Q: How does an antibody grip a surface where charged arginines sit beside greasy leucines? The target is RelE, the toxin of a bacterial addiction module.

Target: MTYRILYTEEAARRIGKLDKAVKERVGKAIKKLSEQPELGKRLTGLLSDRWSYRVGDWRILYKVKKNEVLILILTVGHRREVYDL

Starting Fv: VH: QVQLQQSGPRLVRPSQTLSLTCAISGDSITTETNLWSWIRQSPSRGLEWLGRTAWDDEWMNKYAVSVESRITVNPDTSRNQFTLQLNSVTPEDTALYYCALAQAGSPDLIIFEYWGQGTLVTVSS VL: QSALTQPASVSGSPGQSITISCTGTSSDVGRYKYVHWYQQHPDKAPKVLLYEVSIRPSGVSSRFSGSKSGNTASLTISGLQAEDQADYHCQSALSSRRIVFGGGTKLTVL

The two are predicted to dock like this:
Amino acid sequence: MTYRILYTEEAARRIGKLDKAVKERVGKAIKKLSEQPELGKRLTGLLSDRWSYRVGDWRILYKVKKNEVLILILTVGHRREVYDL
Amino acid sequence: QVQLQQSGPRLVRPSQTLSLTCAISGDSITTETNLWSWIRQSPSRGLEWLGRTAWDDEWMNKYAVSVESRITVNPDTSRNQFTLQLNSVTPEDTALYYCALAQAGSPDLIIFEYWGQGTLVTVSS
Amino acid sequence: QSALTQPASVSGSPGQSITISCTGTSSDVGRYKYVHWYQQHPDKAPKVLLYEVSIRPSGVSSRFSGSKSGNTASLTISGLQAEDQADYHCQSALSSRRIVFGGGTKLTVL
Repeated sequence: MTYRILYTEEAARRIGKLDKAVKERVGKAIKKLSEQPELGKRLTGLLSDRWSYRVGDWRILYKVKKNEVLILILTVGHRREVYDL
Repeated sequence: QVQLQQSGPRLVRPSQTLSLTCAISGDSITTETNLWSWIRQSPSRGLEWLGRTAWDDEWMNKYAVSVESRITVNPDTSRNQFTLQLNSVTPEDTALYYCALAQAGSPDLIIFEYWGQGTLVTVSS
Repeated sequence: QSALTQPASVSGSPGQSITISCTGTSSDVGRYKYVHWYQQHPDKAPKVLLYEVSIRPSGVSSRFSGSKSGNTASLTISGLQAEDQADYHCQSALSSRRIVFGGGTKLTVL
């Protein structure tokens, strides 16, 4: 089953700023997630409807809406930037 | 569920180092996306975030600007705990100190879901 | 000195509705995104009451609701009860090192 992918305005903007090589890797990762949405690590607690998928030093944060067969990409960025670590 | 248990001295002399420990049960200190945090509360300043440590392939620390020259937050993976060290304390550091676990959904989505019991620390000569 | 301003105190009688405000002046509450509310009973740690402006954690009564308009987030408590007497704190974060709490509001139930 393949999930539909939607992007927040923030996610679309951040993906657009990625250099070409990183953007291609992120694109492949998002395609994998569309086929296997649980490949990422689920956050715990109050944010447990969110997932994080690692692509090298980059992180894709997303929600999985099973009833709508939908993945919402919330943000993408460097691990130091996404969590402001 | 996650539980945070605090320990440490309640009286510290001016110019000394305040040290507190937070023991974690119900989760691992190396769980990614978790921000192991220190927050203090005083009548004059209310709740004040001090800093945190987090694991993501390395330990990464962030501190409030107001204390960054004096604070250290240290993880201890073998004991599943983390510590606060605040150097060169003055009476203005007298407060109720909490450890807390925050979940981070994005840089601007940080929620402190679990809190320790609090430790009242008095800085007095 | 908090960048998030709350009234110091609010009071109400059982059964009434009350509203506690949380107002920012820069890139805090009024810019967007997320304001969280914590309830703190005497001698207890704060607990999350609402997050992301209006979302209730499991176990939080629907009597608690939240909204945001411009620079001001609001916590509304309907059907006020004696156990609602507590301190209420708003909180926002622009980054992991720019975490701001409001000054807190003491709610007294008459």

A: Structures and outcomes here are all computed, reflecting a model's assessment of each interface rather than measurements. H: and L: mark the binder's heavy and light chains, numbered sequentially; unprefixed residues are the target's.

Q: Does H:P107G leave binding unchanged?

A: Yes, predicted binding is about the same. Proline and glycine both merely graze E81, V82 and D84 from CDR-H3, suggesting the ring contributes little. The start remains the current lead.

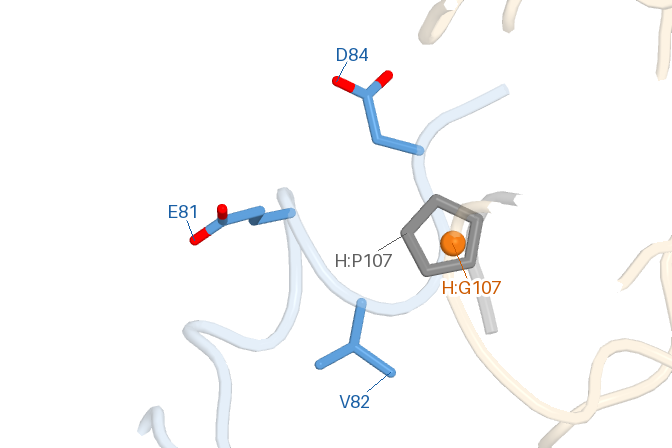
H:P107G near E81, V82 and D84, with the old side chain gray, the new orange and target residues blue. In every panel, a dashed line is a polar contact in that particular model; a bond that most other predictions lack is treated as absent in the text.

Q: How does H:E58Y + L:P57I rate?

A: Harmful, the model predicts. In CDR-H2, tyrosine rests against R79, giving up glutamate's salt bridges to R79 and R80. In CDR-L2, isoleucine touches L46 as proline does. Either change could be responsible.

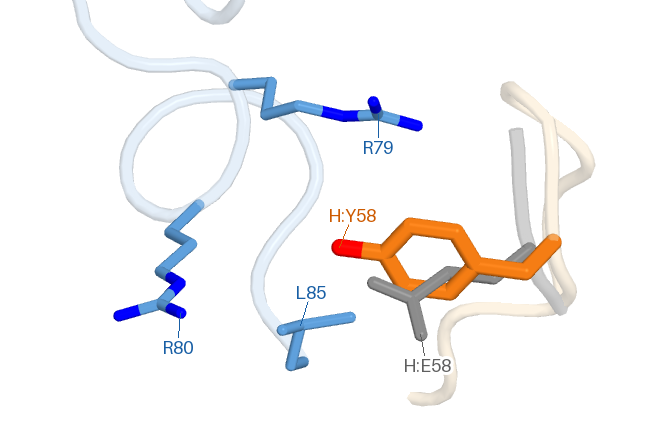
H:E58Y with R79, R80 and L85.

Q: True or false: H:I111D + L:S95N costs some binding.

A: True, the predicted loss is large. H:I111 packs against L47, which aspartate hardly reaches, and charge probably suits that greasy spot poorly. In CDR-L3, asparagine also loses a faint contact with D84.

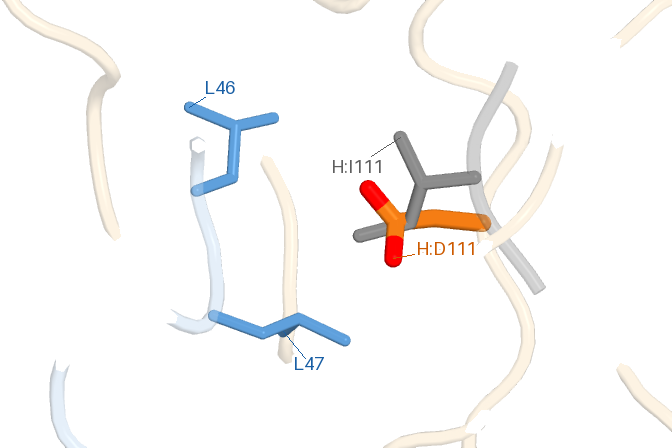
H:I111D with L46 and L47.

Q: Is binding unchanged by H:M60W + H:E113V?

A: No, modelled binding falls. Tryptophan keeps methionine's R80 contact and adds L85. Valine still touches L46 but loses glutamate's G45 contact and hydrogen bond to the L46 backbone, a possible cause.

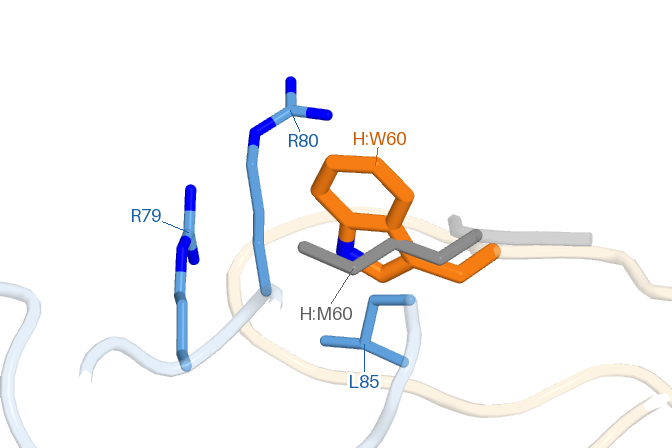
H:M60W with R79, R80 and L85.

Q: Rate H:E58R + H:S106H.

A: Neutral, by prediction. Arginine forfeits the R79 and R80 salt bridges, while histidine reaches T75 from a previously idle position. Either those bridges are dispensable or the gains compensate, including a new H:D56 bridge to R79.

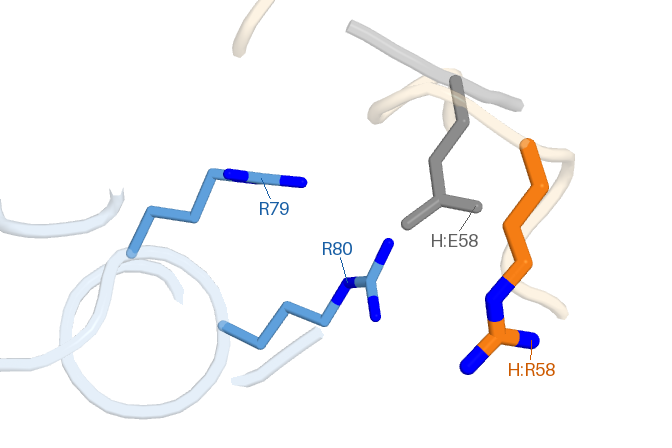
H:E58R with R79 and R80.

Q: True or false: H:Q103R + H:A104L weakens binding.

A: False; predicted binding rises, and this becomes the current lead. In CDR-H3, arginine keeps glutamine's hydrogen bond to T44 but leaves L47. Alanine only brushes L43 and L47, whereas the longer leucine settles against V82 and Y83. That hydrophobic contact plausibly helps, though neither change is tested alone.

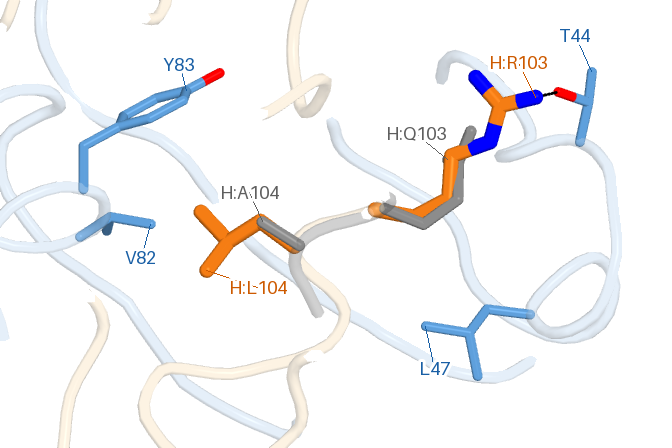
H:Q103R + H:A104L with T44, L47, V82 and Y83.

Q: Does H:G105Q + L:S95N leave binding as it is?

A: No, computed binding drops sharply. Glycine's backbone hydrogen bond to R50 gives way to glutamine contacts with L43, L47 and L61, and H:D56 loses its hydrogen bond to Y83. Perhaps a side chain crowds this part of CDR-H3. The asparagine merely trades a glancing L85 contact for D84.

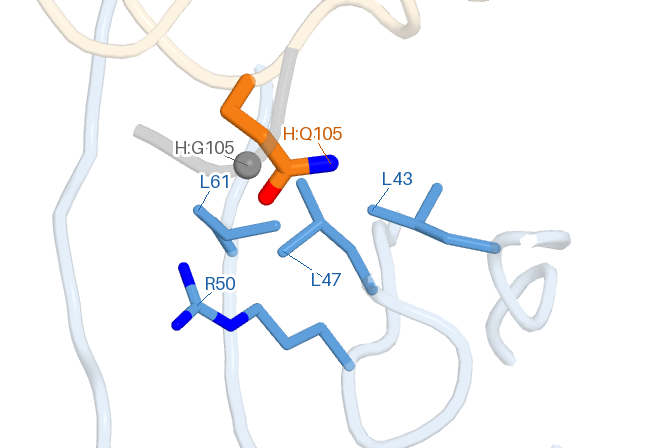
H:G105Q with L43, L47, R50 and L61.

Q: What is the verdict on H:D57Q + H:M60W?

A: Neutral in the predictions. Glutamine loses the salt bridges to R54 and R59 but also removes a negative charge near the target's own D57, so the effects may offset. Tryptophan exchanges methionine's R80 and Y83 contacts for L85.

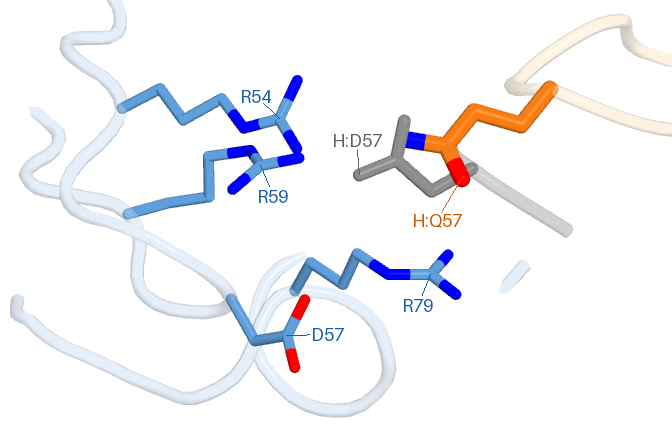
H:D57Q with the target's R54, D57, R59 and R79.

Q: True or false: L:E52I sacrifices binding.

A: True, a large loss is predicted. This CDR-L2 glutamate forms a salt bridge with R50, which isoleucine cannot do. That is the likely cause, but the variant's placement is too uncertain to describe its contacts.

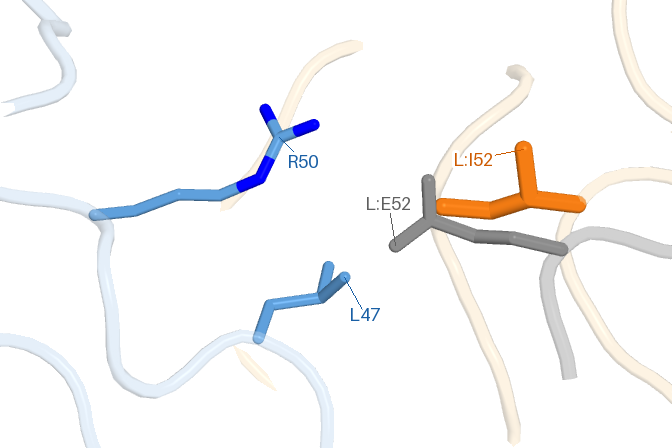
L:E52I with L47 and R50.

Q: Does binding stay level with H:S106A?

A: Yes, as modelled. Serine skims R50 and alanine skims L61, so neither appears to carry much of the interface. The current lead stands.

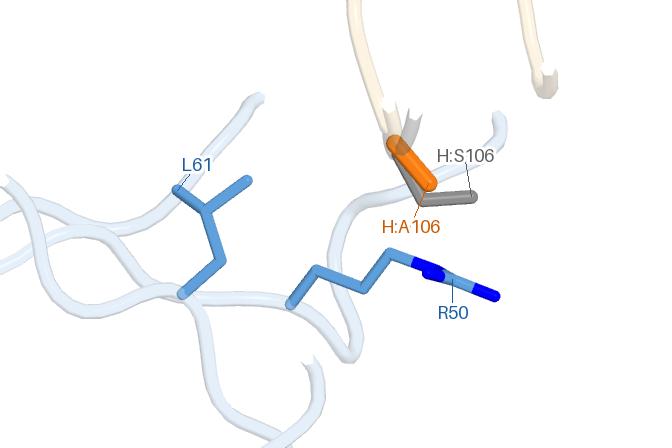
H:S106A with R50 and L61.

Q: Rate H:D57Y + H:P107L.

A: Harmful, by prediction. Tyrosine replaces the R54 and R59 salt bridges with marginal contacts, while leucine meets V82 in place of proline's L85. Since the glutamine design tolerates losing those bridges, tyrosine's bulk or the leucine may be the trouble.

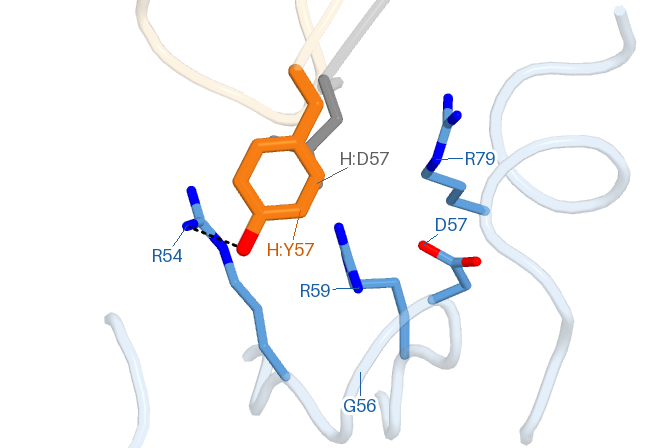
H:D57Y with the target's R54, G56, D57, R59 and R79.

Q: True or false: H:T33H + L:Y34M costs binding.

A: False; it gains predicted binding and becomes the current lead. In CDR-H1, histidine retains threonine's L43 contact and backbone hydrogen bond to Y83, adding packing against S52 and L61 and a hydrogen bond to S52. In CDR-L1, methionine loses a slight touch on R50. The contacts point toward histidine, without isolating it.

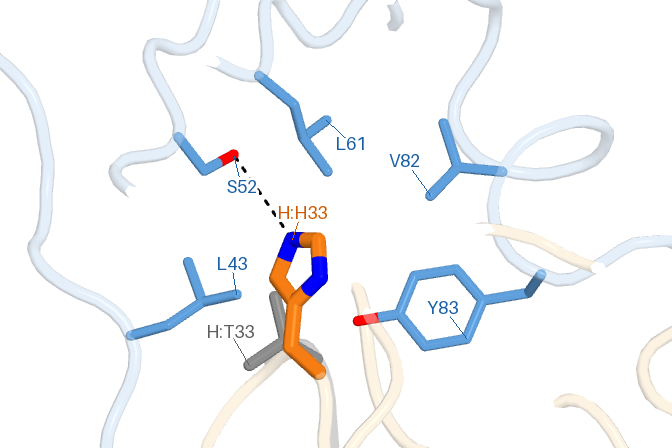
H:T33H with L43, S52, L61, V82 and Y83.

Q: Does L:S95N alone leave binding unchanged?

A: Yes, computed binding holds, and the change is not kept. A hydrogen bond to D84 is exchanged for contact with L85. This suggests H:I111D and H:G105Q drive the earlier large losses, although the background differs.

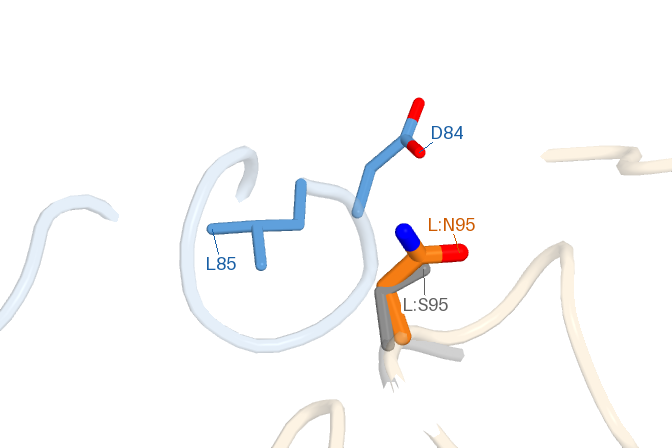
L:S95N with D84 and L85.

Q: How does H:E32W + H:D57Y rate?

A: Harmful, the model predicts. Both acids form salt bridges with R54, and H:D57 with R59 too. Tryptophan instead lies against K41 and R54, and tyrosine hydrogen-bonds to R54. Neutral rings seem a poor substitute for paired charges here.

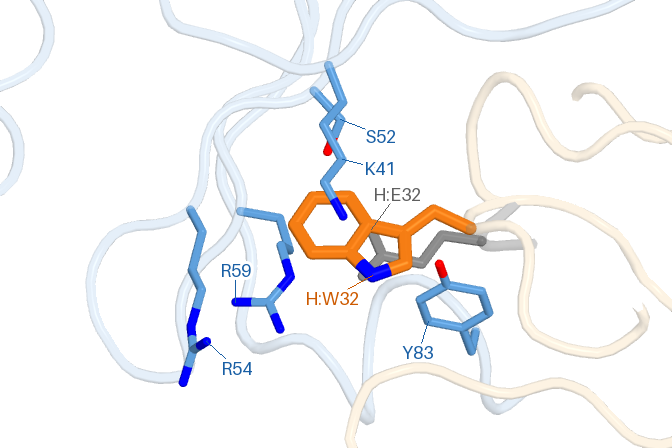
H:E32W with K41, S52, R54, R59 and Y83.

Q: True or false: H:R52P + H:L109F loses binding.

A: True, predicted binding falls steeply. Proline touches Y83 but cannot donate arginine's hydrogen bond to its backbone, and may distort CDR-H2. Phenylalanine abandons leucine's L47 contact and scarcely reaches R50. The whole binder shifts, so blame is hard to divide.

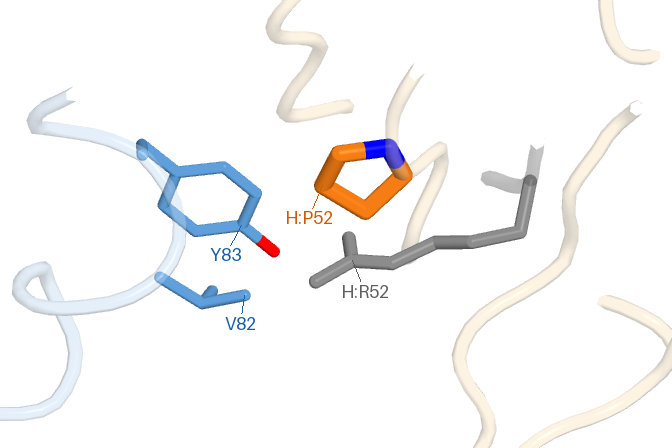
H:R52P with V82 and Y83.

Q: Is binding unchanged by H:H33F?

A: No, modelled binding goes up, making this the current lead. Phenylalanine keeps the L43, S52 and L61 contacts and the backbone bond to Y83, and also presses against V82 and Y83. Fuller hydrophobic packing apparently outweighs the lost S52 hydrogen bond.

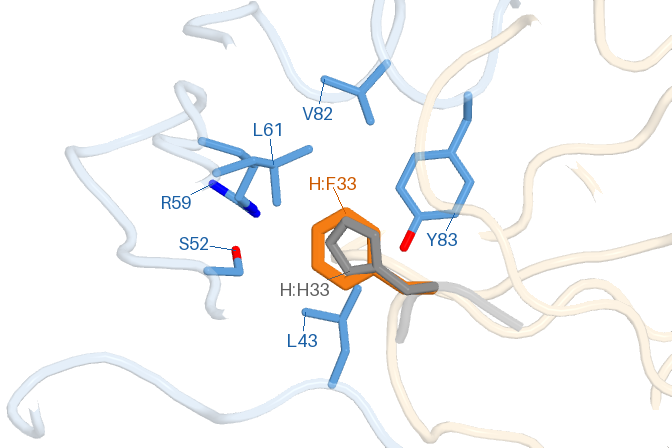
H:H33F with L43, S52, L61, V82 and Y83.

Q: Rate H:A54L + H:M60Y.

A: Very harmful, by prediction. Leucine touches Y83 as alanine does, while tyrosine gains a hydrogen bond to R79 and drops methionine's L85 contact. Y83 loses its H:L35 contact and its bond to the H:F33 backbone, suggesting that added bulk disturbs its seating.

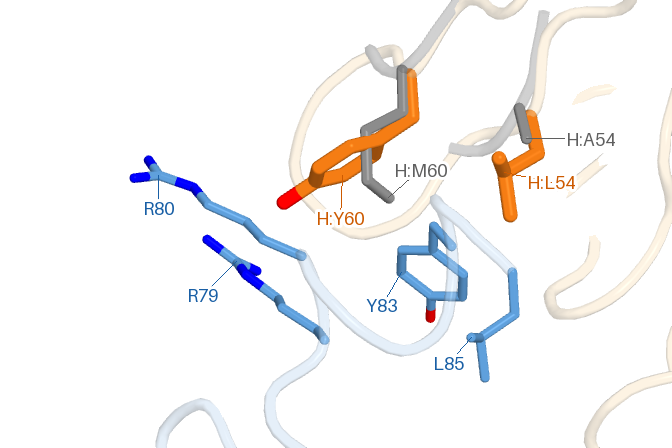
H:A54L + H:M60Y with R79, R80, Y83 and L85.

Q: True or false: L:S96N costs binding.

A: False; predicted binding is retained, and the current lead stays. Serine only grazes Y83 and D84, and asparagine makes no lasting contact, so little seems at stake.

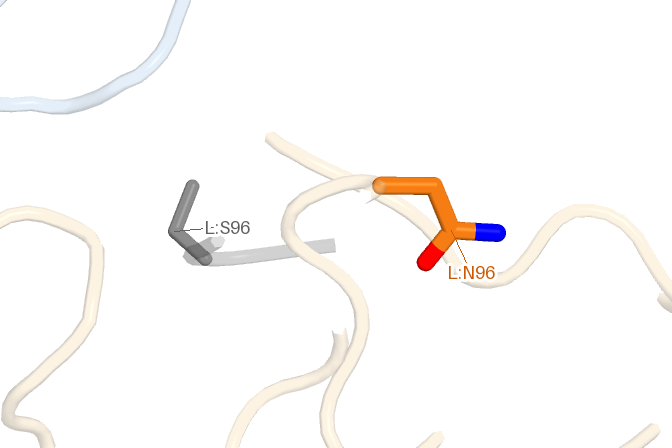
L:S96N, with the old binder overlaid on the new pose and no target residue near enough to draw.

Q: Which design is best overall?

A: The one carrying H:T33F + H:Q103R + H:A104L + L:Y34M. It is predicted to bind far better than the start, with a confidently modelled interface.

Final Fv: VH: QVQLQQSGPRLVRPSQTLSLTCAISGDSITTEFNLWSWIRQSPSRGLEWLGRTAWDDEWMNKYAVSVESRITVNPDTSRNQFTLQLNSVTPEDTALYYCALARLGSPDLIIFEYWGQGTLVTVSS VL: QSALTQPASVSGSPGQSITISCTGTSSDVGRYKMVHWYQQHPDKAPKVLLYEVSIRPSGVSSRFSGSKSGNTASLTISGLQAEDQADYHCQSALSSRRIVFGGGTKLTVL

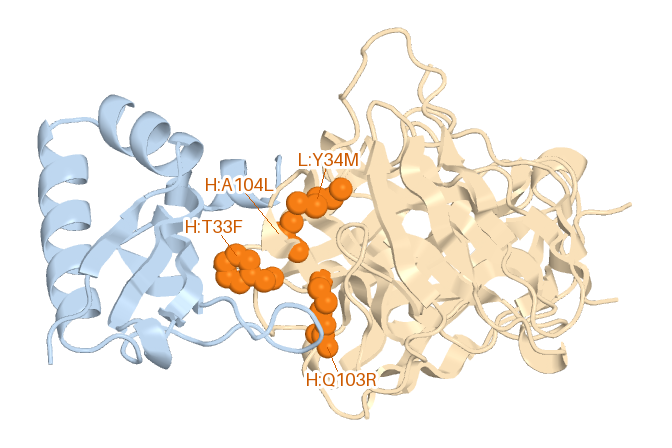
The final complex, with the target pale blue, the binder pale orange and side chains differing from the start as orange spheres.

Q: What does this target want from a binder?

A: The predictions favor hydrophobic packing bordered by acids. The clearest gain is an aromatic ring, H:F33, spanning L43, L61, V82 and Y83. H:L104 also covers V82 and Y83, and is favored together with H:R103, which hydrogen-bonds to T44. H:L109 and H:I111 give L47 nonpolar partners, while H:E113 and L:Y51 hold the L46 backbone.

Among the acids, L:E52 facing R50 has the strongest support. H:E32, H:D56 and H:D57 surround R54, the latter two also reaching R59. Not every salt bridge looks essential, since designs containing H:E58R or H:D57Q hold level.

The predictions disfavor charge in place of H:I111, aromatic replacements for the acids, glutamine in place of H:G105, and proline or extra bulk where H:R52 and H:A54 meet Y83, though these warnings all come from paired changes. The single changes at H:S106, H:P107, L:S95 and L:S96 make little predicted difference.